# Designing a minibinder for a bacterial GIN domain protein

The target is a putative auto-transporter adhesin head GIN domain-containing protein from bacteria.

Target sequence: MELVSDTTNKIEIVCGEKLFEDIEIAIKDGILSLDHHLTAKWSRNYSKIILRLHSKPFERINIRKPAKVFNSDVYKGNSFSLIDWGKFSEVDLTLNVEYCLIAMSSDNFGQFKIKGKAVSANLWGWGSANVRADSLITENCEVLHRGMGDVYVKAQNHLKVDMQFTGNIFYSGNPSEITIVQRLGTGNIYKLN

Starting binder: DRVRIILMLGGPDGRIAKASAYRADGTPMPPPPVDNDYDFDDLSDDDLSDDDRELRRRIRRYR

Backbone model:
């Protein structure tokens, strides 16, 4: 049954019945955290939690286990953060925000597709995730790349990068300034046409 | 065999005002417990790598 409301903040979570018996849901200070303790000790193929966002601003989501996260409508608000510790989550979000943060743990090899617009975006990657944010139109974009995956971004004014391992950064747009905070390791920065 | 959980936020504090759960056929279930005052950071300290500890520190300082 679908609830339809023009301004009601709601979040849909879909999971299997076994996972439901063990799911943990917590909120503190506007931060939604999802976890469970049903591990894939016997199988690498278990159902992900499906998280569907229908809401006006829900400022931060903290994912502790693999999840598929997407929104039905453009997420509009002042800020949005997603912190993924879930290793192989699938994230597909469309945002219209002033500030966003997408961050992923050091053992992450998930897939992140971020679209829409943001004034300031921070993409912090410690793992091997693929980050496709080249359809997220940013004014200012900071990439902290401490991993092996490829990161795609679009910046219109300022692109700030901090590269600490082997992963590459691919950028589009025509930023007036590119700042390289540090460049450790072998990763490179490439302009896409 | 899938369950659908609906969380509705109430008020300006971002607290969960109502939780509902439904079986695949639409019949209601008892909702899962929701903790409006819990901080997962206390549960995450045991085996974080140096990299993940640094990530958590940076997130805590983010706005």
């Amino acid at each position: 049954m679908e609830l339809v409301s023009d301004t009601t903040n709601k979040i849909e979570i879909v999971c299997g019945e076994k996972l439901f018996e063990d799911i943990e849901i917590a909120i503190k200070d506007g931060i939604l955290s999802l976890d469970h303790h049903l591990t894939a000790k016997w199988s690498r193929n278990y159902s992900k939690i499906i998280l569907r966002l229908h809401s006006k601003p829900f400022e931060r989501i903290n994912i502790r286990k693999p999840a598929k996260v997407f929104n039905s409508d453009v997420y509009k608000g002042n800020s949005f953060s997603l912190i993924d510790w879930g290793k192989f989550s699938e994230v597909d979000l469309t945002l219209n925000v002033e500030y966003c943060l997408i961050a992923m743990s050091s053992d992450n090899f998930g897939q992140f597709k971020i679209k829409g617009k943001a004034v300031s975006a921070n993409l912090w990657g410690w793992g091997s995730a693929n980050v496709r944010a080249d359809s997220l139109i940013t004014e200012n974009c900071e990439v902290l790349h401490r991993g092996m995956g490829d990161v795609y971004v679009k910046a219109q004014n300022h692109l700030k990068v901090d590269m600490q391992f082997t992963g590459n950064i691919f950028y589009s747009g025509n930023p007036s300034e590119i700042t390289i905070v540090q460049r450790l390791g072998t990763g490179n920065i490439y302009k896409l046409n | 065999d899938r369950v659908r959980i609906i969380l509705m936020l109430g008020g300006p504090d971002g607290r969960i005002a109502k939780a509902s759960a439904y079986r695949a056929d639409g019949t209601p279930m008892p909702p899962p417990p929701v903790d409006n005052d819990y901080d997962f950071d206390d549960l995450s300290d045991d085996d974080l790598s140096d990299d993940d500890r640094e990530l958590r520190r940076r997130i805590r300082r983010y706005r």

All structures and effects on binding here are computed predictions, not measurements.

## What does D35E do?

The model rates this variant about as likely to bind as the start, which remains the template. Binder loop residue 35 hydrogen-bonds to target I25 and I27 through its backbone, and a longer acidic side chain leaves those bonds intact.

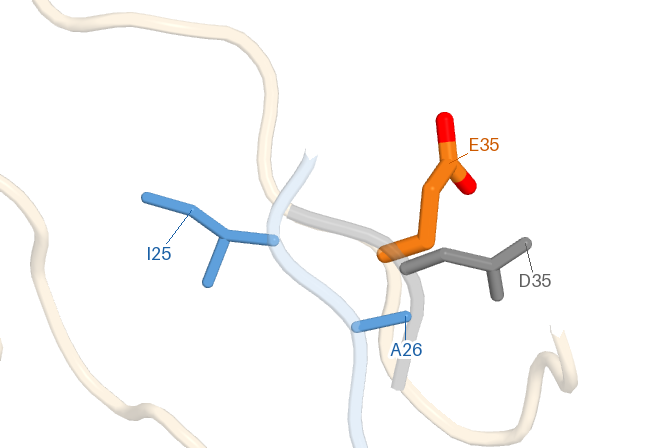
D35E beside target I25 and A26, with the old side chain gray, the new one orange and target residues blue. Dashes in these pictures mark polar contacts in a single prediction; the text counts only contacts that most of the models share.

## How does L9Q fare?

L9Q makes binding more likely, by the model, and joins the template. In the loop after the binder's first strand, glutamine keeps leucine's backbone bond to target N9 and its contact with target F58. It also adds a hydrogen bond to N9, a plausible source of the gain.

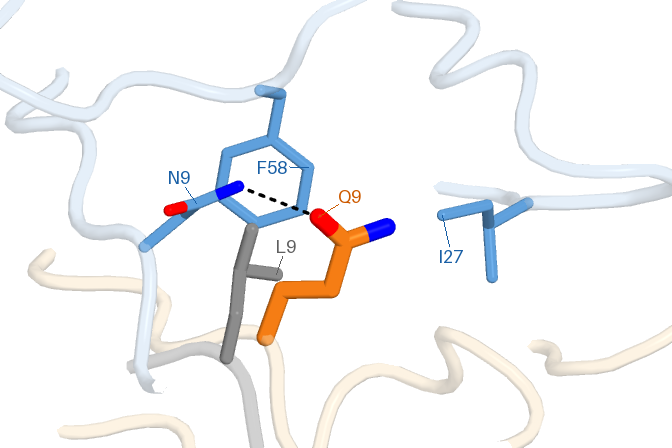
L9Q with target N9, I27 and F58.

## What happens with L43F?

The predicted chance of binding is about the same, so the template stays. Binder loop residue L43 rests against target W85. The larger phenylalanine reaches target R64 too, without evident benefit.

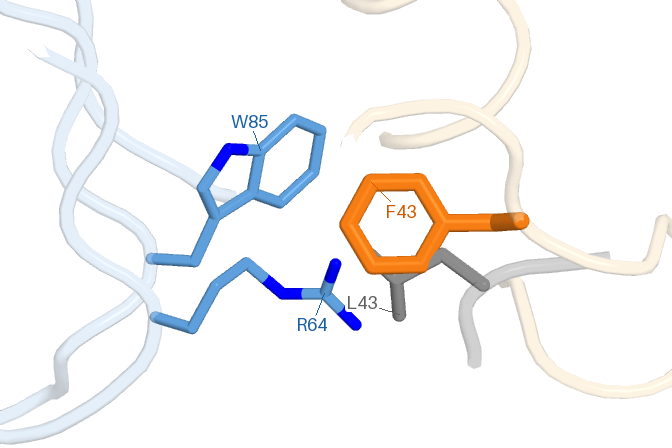
L43F with target R64 and W85.

## What about R4Q, D52L and Y62H?

This variant is less likely to bind, by the model, and is dropped. Q4 gives up the first strand's salt bridge to target E12. In the binder's helix, leucine cannot make D52's hydrogen bonds to target S106. Just past the helix, H62 keeps target W124 but loses L101. Any of these losses could be responsible.

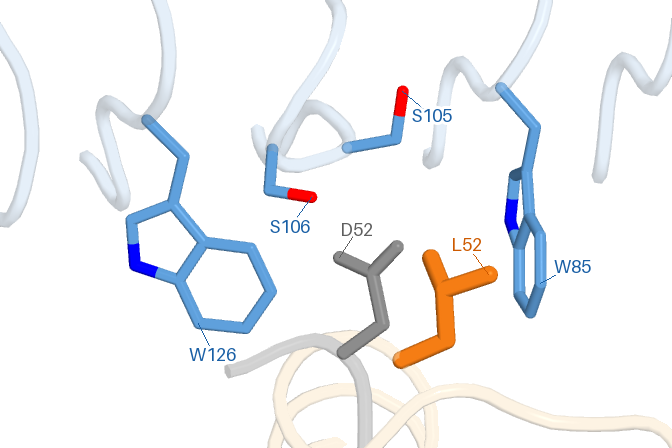
D52L with target W85, S105, S106 and W126.

## How do I5V, V34I and Y62L compare?

The model finds binding less likely, and the template stands. On the binder's first strand, the shorter V5 keeps its backbone bond and target F20, but no longer nestles against target I13 and I23. L62 loses target L101, while I34 still touches target I25. Reduced hydrophobic contact is a reasonable explanation.

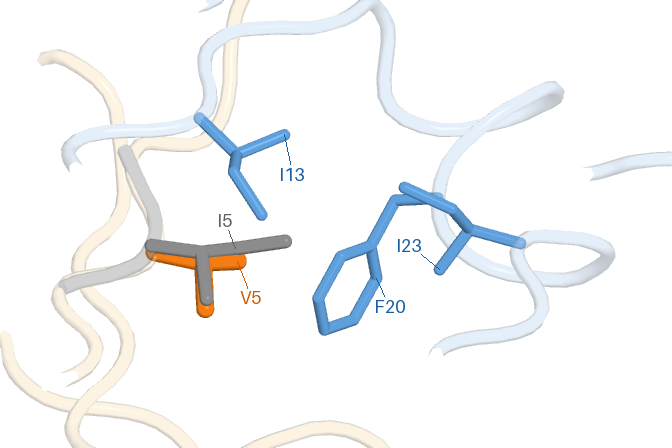
I5V with target I13, F20 and I23.

## What do R2Q, V3A and R4I do?

They leave the binder less likely to bind in the model and are discarded. The first strand slides along the target. I4 takes over V3's backbone bond to target C15 and its place against E17 and F20, while Q2 moves from target V14 to E17. A3 makes little contact, the salt bridge to target E12 disappears, and binder I5 loses target I13. Moving the branched hydrophobic side chain along the sequence may encourage this shift.

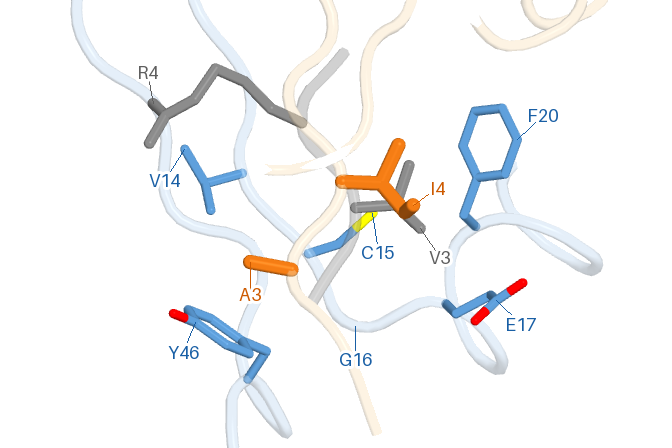
R4I and V3A near target V14, C15, E17 and F20, with the old binder laid onto the new pose.

## What comes of D1E, Q9E, S49M and D51E?

Binding becomes less likely, by the model, so none is kept. Binder E9 still touches target F58 but loses its hydrogen bonds to N9, and M49 cannot replace serine's hydrogen bond to target S106. E1 and E51 gain backbone-mediated bonds to target E17 and W126, respectively, which apparently do not compensate.

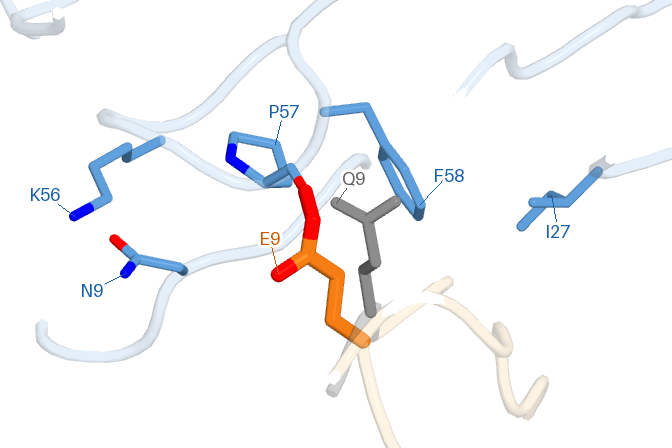
Q9E with target N9, I27 and F58.

## And L7W, R23V, L43W and Y62L?

The model judges this variant less likely to bind, leaving the template unchanged. Binder L7 lay among target I11, I13, I25 and F58. Tryptophan, perhaps too bulky for that space, sits by target K10, E12 and H54 instead, and the strand slips again. Elsewhere, binder W43 trades target W85 for R64, L62 loses target L101, and V23 gives up only a faint contact.

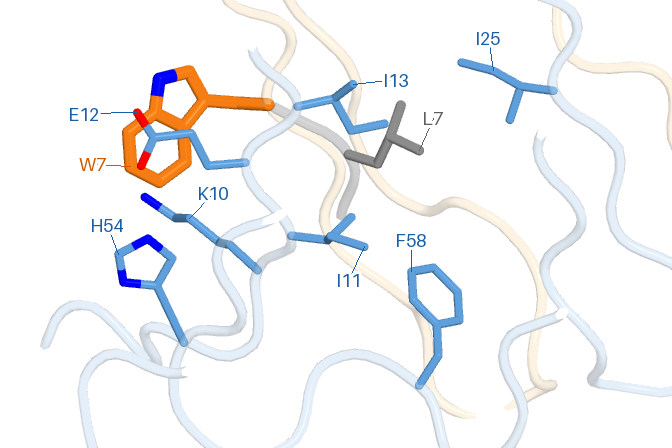
L7W with target K10, I11, E12, I13, I25, H54 and F58.

## What does M8E change?

Predicted binding is about as likely as before, and the template is retained. At the end of the binder's first strand, methionine touches target V4 and T8, whereas glutamate touches T8 and K10. These mostly polar surroundings seem to accept either.

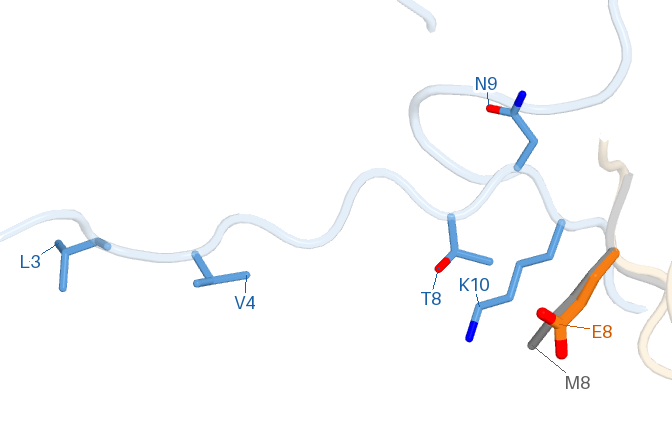
M8E with target V4, T8 and K10.

## How do D1E, M8E, Q9P and V34F fare?

Together they are more likely to bind, by the model, and this variant becomes the template. Binder E1 gains a backbone bond to target E17, E8 touches target T8, and F34 takes valine's place against target I25. P9 lies against target N9 and F58 without glutamine's hydrogen bonds, so those are evidently dispensable here. Proline may stiffen the loop, but no single mutation can be credited.

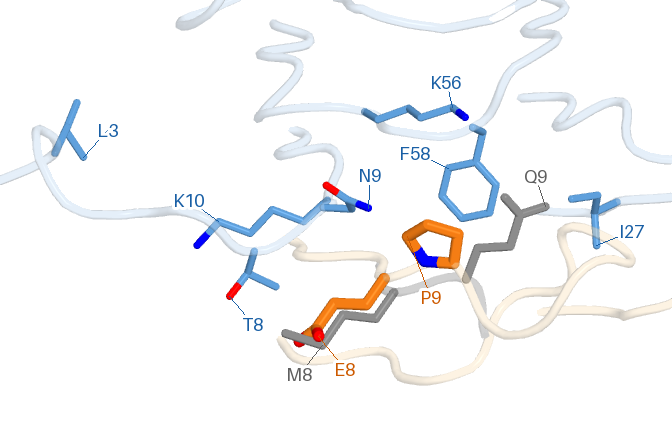
Q9P and M8E with target T8, N9, K10 and F58.

## What happens with I5S, I16F and Y38V?

This variant is far less likely to bind, by the model, and is set aside. The small, polar S5 keeps its backbone bond but loses side-chain contact with target I13 and I23. In the binder's loops, F16 exchanges target L32 for I11, and V38 loses a backbone bond to target I27. Binder L7 also pulls away from target I13 and L32, suggesting that the whole hydrophobic cluster loosens.

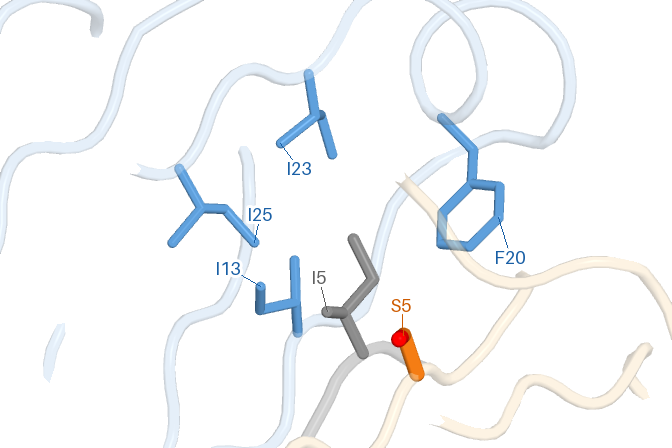
I5S with target I13, F20, I23 and I25.

## What about I5N, P32N, F34L and D39S?

The model puts the likelihood of binding lower, so the template holds. Like valine and serine, asparagine at binder position 5 loses side-chain contact with target I13 and I23. In the long loop, N32 gains a hydrogen bond to target F20's backbone, L34 touches target I25 and I27, and S39 stays by target K28. Position 5 is a recurring suspect, though it is never changed alone.

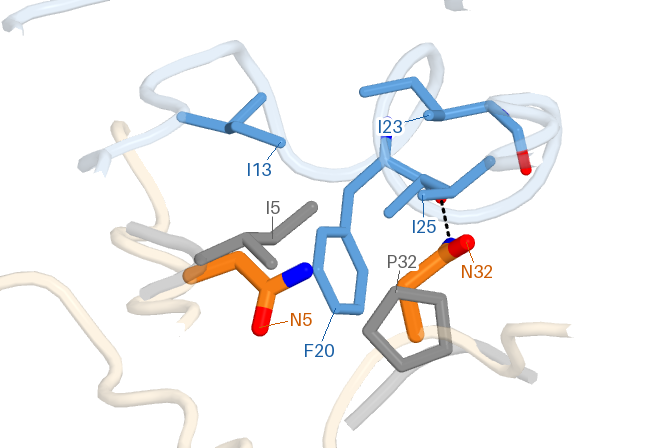
I5N and P32N with target I13, F20, I23 and I25.

## What does L7V do?

L7V alone makes binding less likely in the model and is not kept. Valine preserves the backbone bond to target I11 and still touches I11 and I25, but falls short of target I13, L32 and F58. This hydrophobic patch appears to need leucine's reach.

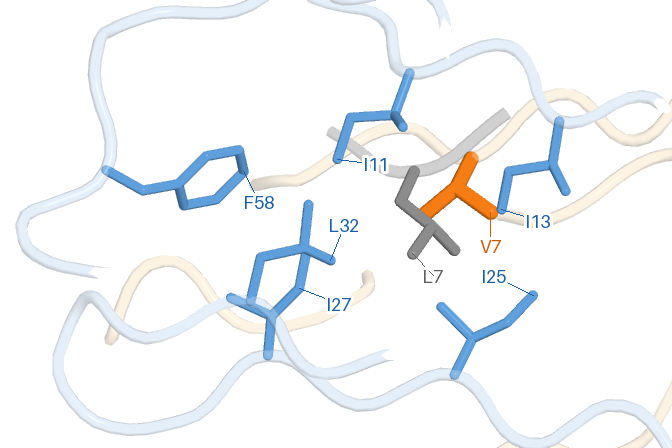
L7V with target I11, I13, I25, L32 and F58.

## How do N36Y, L43F and S44D compare?

By the model, this variant is more likely to bind, and it is the new template. In the binder's long loop, Y36 offers target I27 an aromatic ring in place of an amide, and nearby Y38 gains a hydrogen bond to target R64. F43 meets target R64 and W85, where leucine had lost contact, while D44 has no lasting partner. L43F alone was neutral earlier, but its share here is unknown.

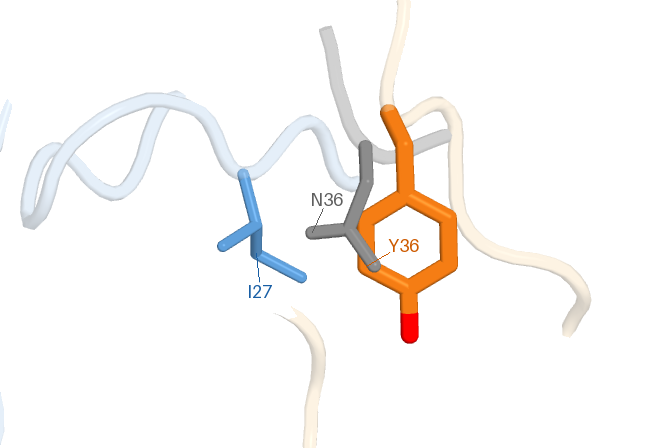
N36Y with target I27.

## What comes of Y36D?

The predicted likelihood of binding falls, so tyrosine stays. Aspartate only grazes target I27 and K28, and neighboring binder D35 loses contact with target A26. A short, charged side chain is probably a poor cover for the nonpolar I27.

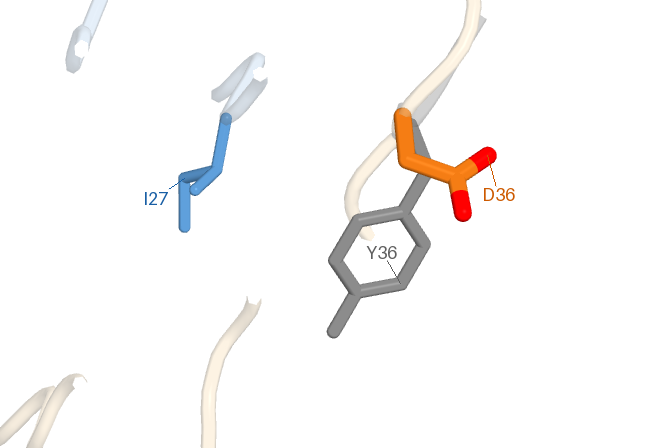
Y36D with target I27.

## And L7E, F34I and Y38R?

Binding is far less likely, by the model, and all are dropped. Binder E7 keeps its backbone bond but loses side-chain contact with target I11 and I13; placing a charge by that greasy patch is probably costly. I34 keeps phenylalanine's partners. R38 forms a salt bridge with target E24 but gives up target S33 and the hydrogen bond to R64, which may also contribute.

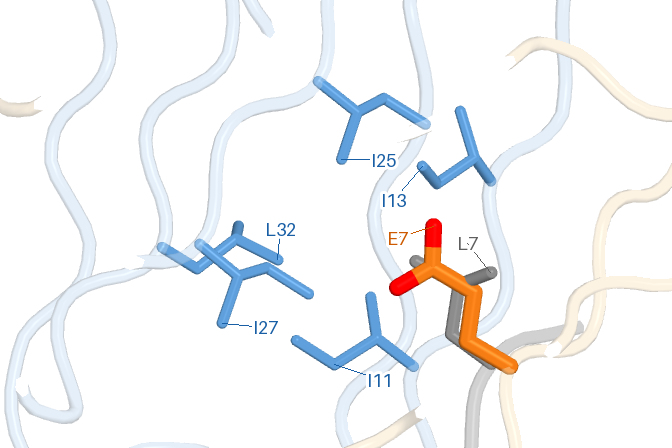
L7E with target I11, I13, I25, I27 and L32.

## What do E1D, P9L, F43V and I59V do?

The model finds this variant less likely to bind, and the template stays. Binder V43 no longer reaches target R64 or W85, and V59 in the helix also loses W85, so uncovering that ring may be the cost. L9 regains the backbone bond to target N9 but loses P57, while D1 keeps its bond to target E17.

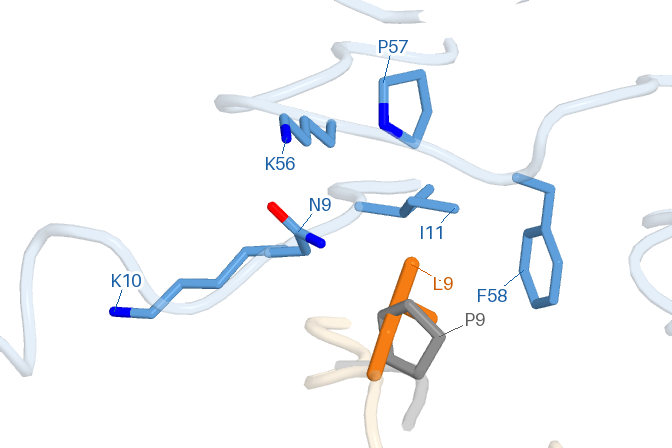
P9L with target N9, P57 and F58.

## What this target wants

The best design is the template established by N36Y, L43F and S44D, which also carries D1E, M8E, L9P and V34F relative to the start. By the model, it is far more likely to bind than the starting binder, and its interface is confidently predicted.

Final binder: ERVRIILEPGGPDGRIAKASAYRADGTPMPPPPFDYDYDFDDFDDDDLSDDDRELRRRIRRYR

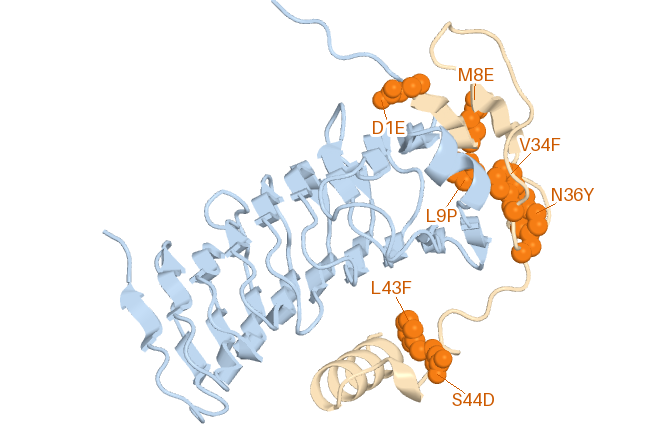
The final complex, with the target pale blue, the binder pale orange and side chains that differ from the start as orange spheres.

The predictions favor a binder strand that pairs with target I11, I13 and C15 through its backbone. Binder V3, I5 and L7 supply hydrophobic side chains for target F20, I13 and I11, while R4 pairs with target E12. Leucine is the best residue tried at position 7. Position 8 accepts methionine or glutamate, and position 9 does well with glutamine or, alongside other mutations, proline.

In the long loop, they favor the backbone bonds from binder position 35 to target I25 and I27, flanked by aromatic F34, Y36 and Y38, with F43 against target R64 and W85. Around the helix, the best design keeps S49 and D52 bonded to target S106, D51 paired with target R146, and the large side chains of L55, I59 and Y62 against target W85, W126, I83, L101 and W124. Support for these positions is less direct, since most were changed only in groups or not at all.

The predictions argue against smaller or polar residues at binder position 5, shorter, bulkier or charged ones at 7, aspartate at 36, and changes that let the first strand slide out of register.